# Changes to a minibinder for a DUF861 domain-containing protein

The starting design is a 64-residue minibinder made of helices and strands, and the prediction cannot place it on its target with any certainty. That target is a DUF861 domain-containing protein from Oceanospirillaceae, possibly represented here by a single domain. All structures and binding outcomes below come from computation, not experiment.

Target sequence: MKAVYIDQVVSFDEQPIPMEKFVTPPERLLKGDPEQAIATYVEGEQGRLIAGMWQSEPGKWKAVSERREFCYIISGDLIISDAKGGQKRYKTGDSFMLPYGFDGYWEVIETCQKYYVILQD

Starting design: MRLTLRELRRRLRRLERRRSSGDRYVVYVPVSSPYFAAEISEESLREVEPELEERGDAEIYRVR

A model of the two together, with the target as the first chain:
């Protein structure tokens, strides 16, 4: 292992980058017209490790994940749910982990920003 | 070897700007829950398909 030092530490808050527009495919959209945006701060491990910031306006969409994702809600109000009637609501300051294989829905109630870390094969 | 999301987006944006005739395809590449989207020709799709297959998470739809 080769050591790395402070210049390789990536700060999100102190080094803001512009958010770029992202979309929900129409086939997955259930409610609203959520404008979404992402700033990618880390893309390591040949694309297996991705981290950054995400923002979405209110809306609801179908989400199927083949990745593991940590989420910290900087601000907002959202509901994560599945087709079996389960749901969990998260607000400013909450954190959660989407497991590999999550099949369900995201619904943003109030404009939401999060930090995210994704691990994918 | 997998392209990074940034590299793939850059390449798809270049392919999106090419003029073409024939069939067009929309390529969706996920990050968190949202997707980067690019509409490209069949010729361009064939050019980038190895990178898309290596990722395994892209969704490709024929336009019309």
């Amino acid at each position: 292992m080769k050591a790395v030092y402070i210049d390789q530490v990536v700060s999100f808050d102190e080094q803001p980058i512009p958010m770029e527009k992202f979309v929900t495919p129409p086939e997955r959209l259930l409610k609203g017209d959520p404008e979404q945006a992402i700033a990618t701060y880390v893309e390591g491990e040949q694309g297996r490790l991705i981290a950054g910031m995400w923002q979405s306006e209110p809306g609801k969409w179908k989400a199927v994940s083949e990745r593991r994702e940590f989420c910290y809600i900087i601000s907002g109000d959202l509901i994560i749910s599945d087709a079996k009637g389960g749901q969990k609501r998260y607000k400013t300051g909450d954190s959660f982990m989407l497991p590999y294989g999550f099949d369900g829905y995201w619904e943003v109630i109030e404009t939401c920003q999060k930090y995210y870390v994704i691990l994918q094969d | 070897m997998r392209l990074t999301l940034r590299e793939l987006r850059r390449r798809l944006r270049r392919l999106e700007r090419r003029r073409s005739s024939g069939d067009r395809y929309v390529v969706y590449v996920p990050v968190s829950s949202p997707y980067f989207a690019a509409e490209i020709s069949e010729e361009s799709l064939r050019e980038v398909e190895p990178e898309l297959e290596e990722r395994g998470d892209a969704e490709i739809y024929r336009v019309r």

Each variant is made from the best design so far and compared with it. Changes are always to the binder.

## Variant 1: R9K

R9K is predicted to hurt binding. In the binder's first helix, it replaces arginine's broad guanidinium group with lysine's smaller amine and keeps the positive charge. Neither version settles reliably on the target, so contacts cannot explain the decline. The starting design is retained.

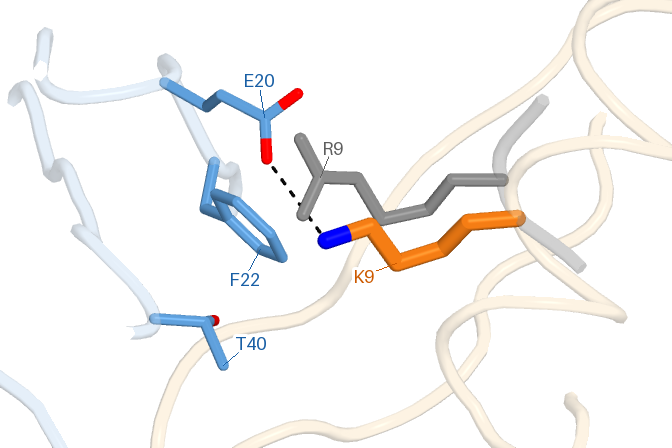
R9K near target E20, F22 and T40, with the old side chain in gray, the new one in orange and target residues in blue. Throughout, dashed lines are the polar contacts of just the one model drawn; some don't hold up in repeat predictions, and the text doesn't count them.

## Variant 2: E59D

With E59D, predicted binding suffers. The change shortens an acidic side chain in the binder's third strand by one methylene group. The placement is again uncertain both before and after, leaving no interaction to blame, and the starting design stays.

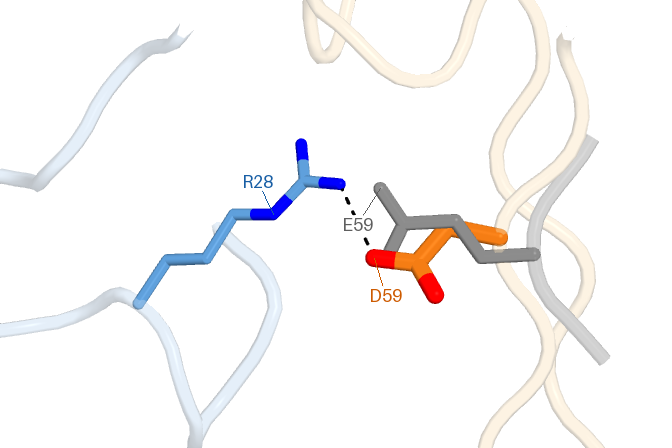
E59D shown with target R28.

## Variant 3: P30Q and Y61E

P30Q and Y61E together improve predicted binding over the starting design. The binder now takes up a defined position. Its Q30, in the first strand, makes a backbone hydrogen bond to target R67. Its E61, in the third strand, lies near target E27, a pairing of negative charges that would not normally be favorable.

Replacing proline frees the backbone and restores an amide hydrogen, which may help the first strand fit. Neither change is tested alone, however, so the gain belongs to the pair. Both are carried forward.

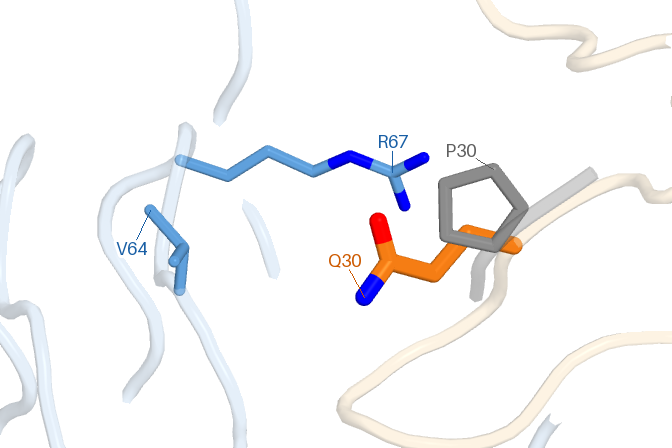
P30Q shown with target V64 and R67.

## Variant 4: P34A

P34A is predicted to help binding. Binder P34, at the start of the second strand, rests against target F22, Q36, I38 and W54. Alanine keeps only the contacts with F22 and Q36, while the neighboring binder S33 gains a backbone hydrogen bond to target W61.

The smaller side chain touches less of the target, so the benefit probably lies in the backbone. Without the proline ring, the preceding loop may sit more comfortably among the target's tryptophans. A34 is kept.

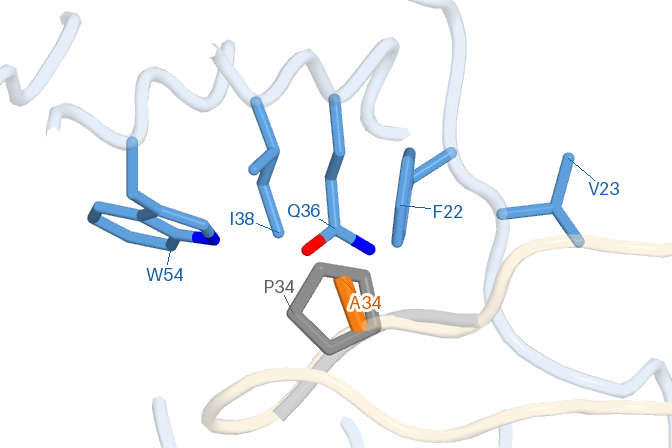
P34A among target F22, V23, Q36, I38 and W54.

## Variant 5: S33E

With S33E, predicted binding improves. In the loop between the binder's first two strands, serine hydrogen-bonds to target W61 through both backbone and side chain, and lies against W61 and W106. Glutamate retains the side-chain bond to W61 and lies against target W54 and W106, while its backbone now bonds to target Q36 and W54. Elsewhere, binder S32 comes into contact with target Y116, and binder Y35 with target R28.

A longer side chain with a polar tip seems to suit this tryptophan-lined site, since its methylenes can meet the rings while its end accepts a hydrogen bond. The gain comes despite two new encounters between acids, binder E33 with target E69 and binder E59 with target E27. E33 joins the best design so far.

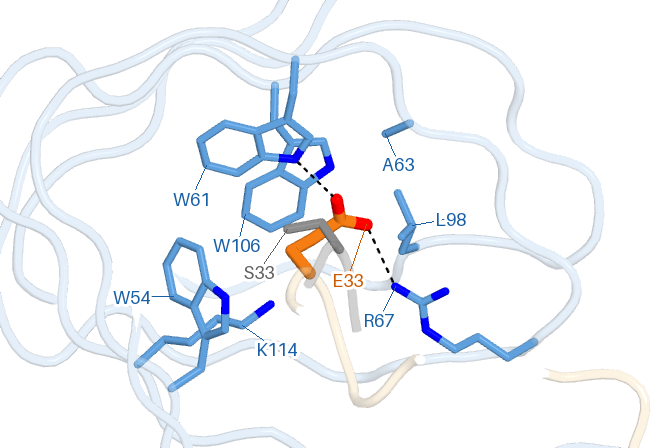
S33E beside target W54, W61, R67, W106 and K114.

## Variant 6: A37M

A37M weakens predicted binding relative to the best design so far. Alanine, in the binder's second strand, only grazes target V23. Methionine makes fuller contact with it, but binder Y35 loses its contact with target R28. The long, flexible side chain may gain its hydrophobic contact by unsettling the rest of the strand. The change is dropped.

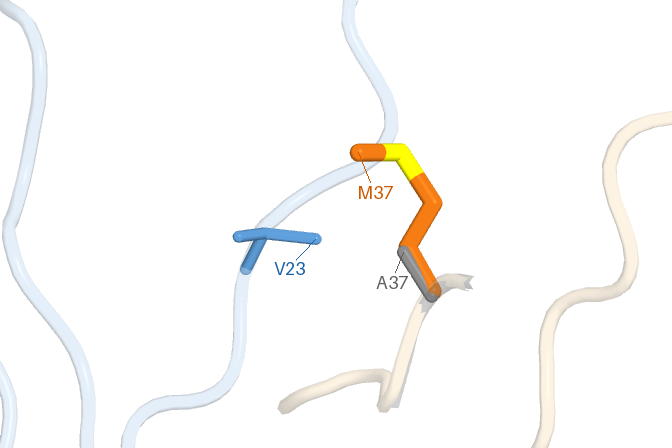
A37M next to target V23.

## Variant 7: D57L and E59A

D57L and E59A together leave predicted binding about the same. Binder position 57, in a loop, just brushes target Q120 as either aspartate or leucine. Alanine at 59 gives up the salt bridge to target R28, but also removes a negative charge from beside target E27, and makes no lasting contact of its own. Binder E33 also ceases to lie close to target E69.

Lost attraction and relieved repulsion may roughly cancel, although the two changes are not separated. Neither is kept.

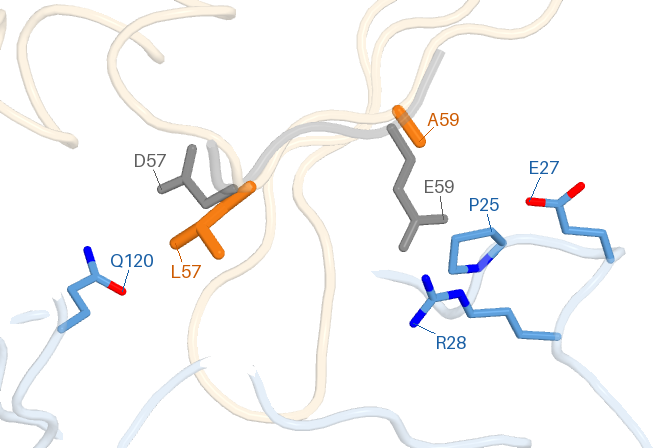
D57L and E59A shown with target P25, E27, R28 and Q120.

## Variant 8: Q30E

With Q30E, predicted binding suffers. Binder Q30 lies against target R67, and glutamate preserves that contact while adding a salt bridge. Binder S32 also gains a backbone hydrogen bond to target W54. Against this, binder E33 loses its side-chain contact with W54, and binder T4 no longer touches target E43.

One reading is that the new charge pair draws the loop into a poorer overall fit. A salt bridge that looks attractive locally need not improve the whole interface, and Q30 stays.

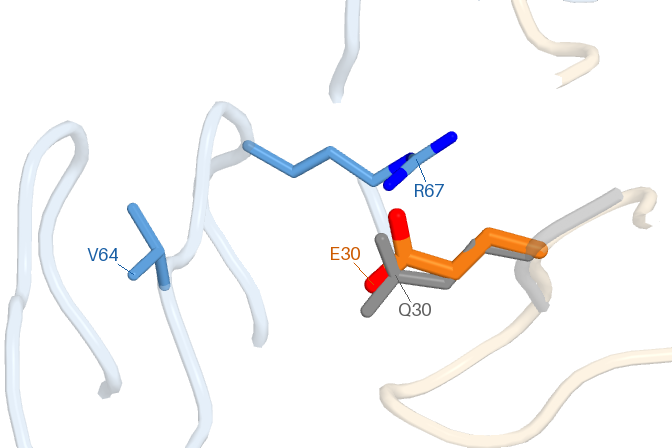
Q30E beside target V64 and R67.

## Variant 9: E33Q and I60V

E33Q with I60V holds predicted binding steady. Glutamine at binder position 33 preserves the backbone bonds to target Q36 and W54 and the contacts with W54 and W106. It loses the hydrogen bond to target W61 but forms one with target E69, which had been an unfavorable neighbor for glutamate.

Binder position 60, in the third strand, has no consistent contact as either isoleucine or valine. New hydrogen bonds from binder R2 to the backbone of target G47, and from binder Q30 to target R67, bring no net gain. The pair is set aside.

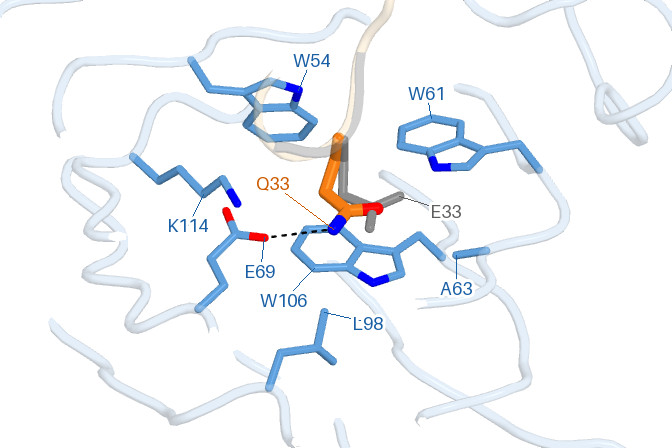
E33Q among target W54, W61, E69, W106 and K114.

## Variant 10: E33Q

E33Q alone is not predicted to change binding appreciably. The glutamine again trades the hydrogen bond to target W61 for one to target E69 and holds the other main contacts. Binder R55 gains a backbone bond to target Q120, and binder E61 touches target E27, while binder E59 is no longer close to that residue.

Negative charge therefore appears dispensable at position 33, where an amide of similar length serves about as well. The best design so far keeps E33.

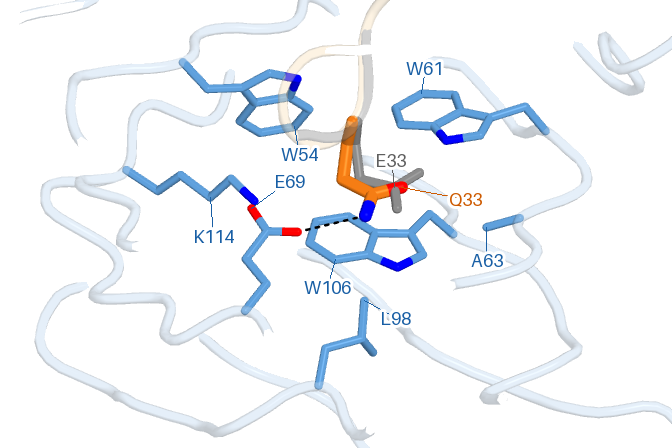
E33Q as a single change, with target W54, W61, E69 and W106.

## Variant 11: R9K and A37P

With R9K and A37P together, predicted binding improves. Binder K9 maintains arginine's salt bridge to target E20 but gives up its contact with target F22. Binder P37 sits against target V23, which alanine scarcely reached. Binder E61 comes into contact with target E27, and two close approaches between acids disappear: binder E33 with target E69, and binder E59 with target E27.

Proline may supply the V23 contact in a compact, rigid form that methionine could not. Even so, neither change can be credited separately. R9K alone was unfavorable in the starting design, but that design had no settled interface and says little about this one. Both changes are carried forward.

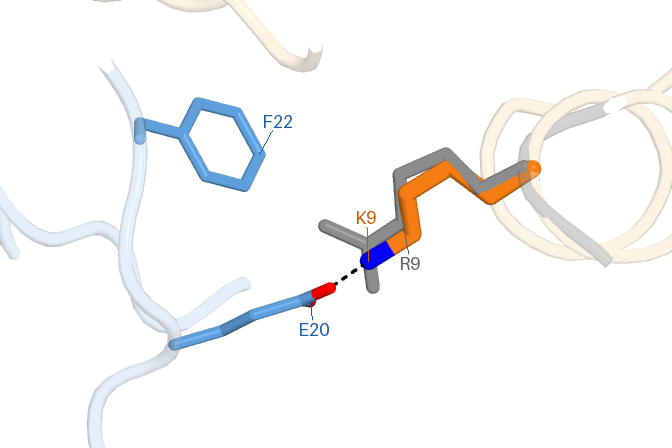
R9K beside target E20 and F22.

## Variant 12: V48I and E59D

V48I and E59D together leave predicted binding essentially level with the best design so far. Binder position 48, in the second helix, makes no regular contact with the target, with or without the extra carbon. Aspartate at binder position 59 forms the same salt bridge to target R28 as glutamate. With so little altered at the interface, a neutral result is unsurprising, and neither change is adopted.

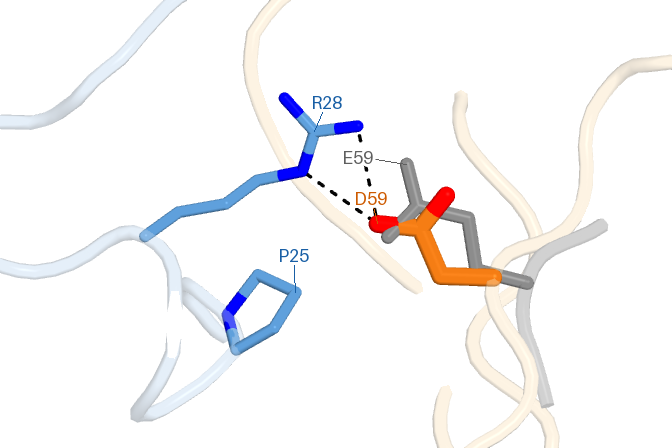
E59D, from the variant that also carries V48I, near target P25 and R28.

## Variant 13: E59D

E59D on its own makes no clear difference to predicted binding. The shorter acid still reaches target R28, perhaps because a flexible arginine can accommodate either length. The same change was unfavorable in the starting design, which shows how much an outcome can depend on the surrounding sequence. E59 remains.

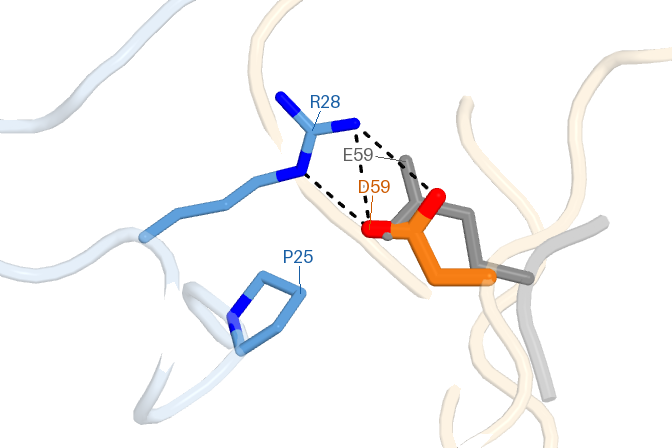
E59D as a single change, near target P25 and R28.

## Variant 14: E33L

With E33L, predicted binding falls sharply. In the best design so far, binder E33 lies against target W54, W61 and W106, hydrogen-bonds to W61, forms a salt bridge with target R67 and makes backbone bonds to target Q36 and W54. Leucine still touches all three tryptophans but loses every one of these polar interactions.

The aromatic lining makes the site look suited to a hydrophobic residue, yet contact with the rings is evidently not enough. Since glutamine is tolerated, the likely requirement is hydrogen bonding more than charge. Leucine is discarded.

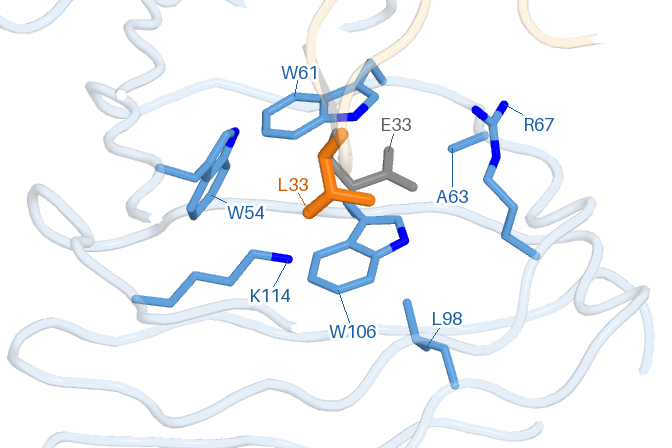
E33L among target W54, W61, R67 and W106.

## Variant 15: R10E

R10E leaves predicted binding about where it was. It reverses a charge in the binder's first helix, but neither side chain engages the target in a sustained way. Although it adjoins binder K9, this position appears to lie outside the interface. R10 is retained.

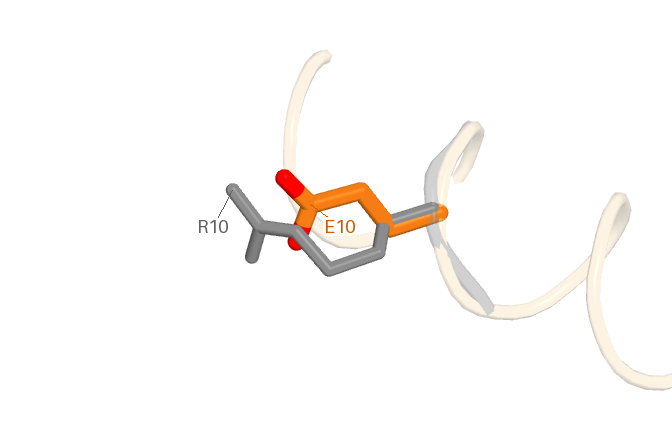
R10E, with no target residue near enough to be drawn.

## Variant 16: A34G

A34G is predicted to hurt binding. In the best design so far, the methyl group of binder A34 nestles against target F22, Q36 and I38. Glycine loses these contacts and makes a backbone hydrogen bond to Q36 instead. Next door, binder E33 loses its bonds to target Q36, W54 and W61, forms a salt bridge with target K114 and comes close to target E69. Binder Q30 gains a hydrogen bond to target R67, but the new interactions do not compensate.

Alanine has now outperformed both proline and glycine here. It probably fills a small hydrophobic space while leaving the backbone neither too constrained nor too loose, and it stays.

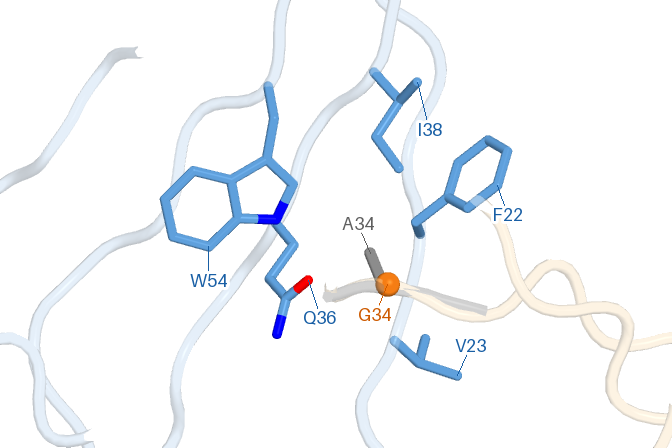
A34G among target F22, V23, Q36, I38 and W54.

## Variant 17: T4N and K9M

With T4N and K9M together, predicted binding suffers. Binder position 4, just before the first helix, touches target E43 as either threonine or asparagine. Methionine at binder position 9 exchanges the salt bridge to target E20 for a hydrophobic contact with target F22.

The lost charge pair is a plausible cause, though a contribution from T4N cannot be excluded. Neither change is kept.

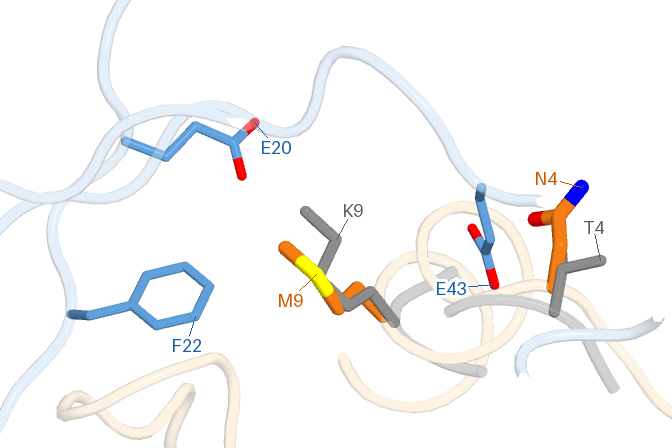
T4N and K9M shown with target E20, F22 and E43.

## Variant 18: R13E and S32Y

R13E and S32Y together make predicted binding far worse than that of the best design so far. The binder can no longer be placed reliably. Before the changes, its R13, in the first helix, forms a salt bridge with target E20. Its loop residue S32 hydrogen-bonds to target E69 and K114, makes a backbone bond to target R67 and lies against target Y116.

Glutamate at 13 would face another acid, and tyrosine at 32 would force a large ring into a polar site occupied by a small hydroxyl. Either could be disruptive, and this variant cannot distinguish them. Both are dropped.

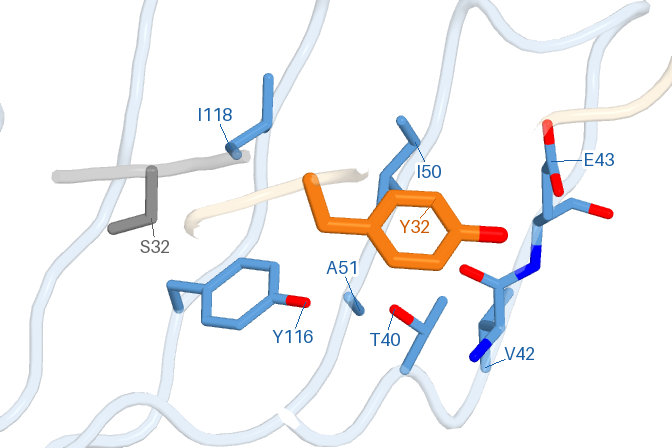
S32Y overlaid on the earlier design's pose, with target residues including T40, E43, I50, Y116 and I118.

## The resulting design

The best design overall is variant 11, which carries R9K, P30Q, S33E, P34A, A37P and Y61E. It is predicted to bind far better than the starting design, and its interface is modelled with confidence.

Final design: MRLTLRELKRRLRRLERRRSSGDRYVVYVQVSEAYFPAEISEESLREVEPELEERGDAEIERVR

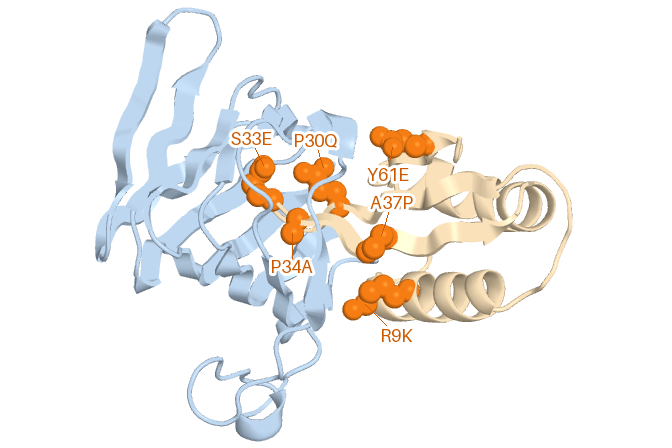
The whole final complex, with the target in pale blue, the binder in pale orange and the side chains that differ from the start as orange spheres.

## What this target wants from a binder

The predictions favor an interface centered on binder positions 31 to 37. Position 33 calls for a fairly long side chain with a polar tip, glutamate or glutamine, that can hydrogen-bond among target W54, W61 and W106. Position 34 does best with alanine against target F22, Q36 and I38. Position 32 holds a small hydroxyl that bonds to target E69 and K114, although it was never changed alone.

Around this center, binder V31 and F36 cover target F22, and binder Y28, Y35 and P37 lie along target V23. Y35 also pairs its backbone with V23 and hydrogen-bonds to target R28. Of these positions only 37 was varied, and compact proline was favored there in combination with R9K.

At the edges, the modelled interface places positive side chains at binder positions 9 and 13 opposite target E20, while binder T4, L5 and R55 engage target E43. Binder positions 10, 48, 57, 59 and 60 appear tolerant of the changes tried in the docked designs.

The predictions argue against leucine at 33, proline or glycine at 34, methionine at 37 and glutamate at 30. With less certainty, because these changes came in pairs, they also discourage removing the positive charge at 9, reversing it at 13 or placing a bulky ring at 32. Overall, they favor preserving the central loop's fit and hydrogen bonds over adding an isolated salt bridge or hydrophobic contact.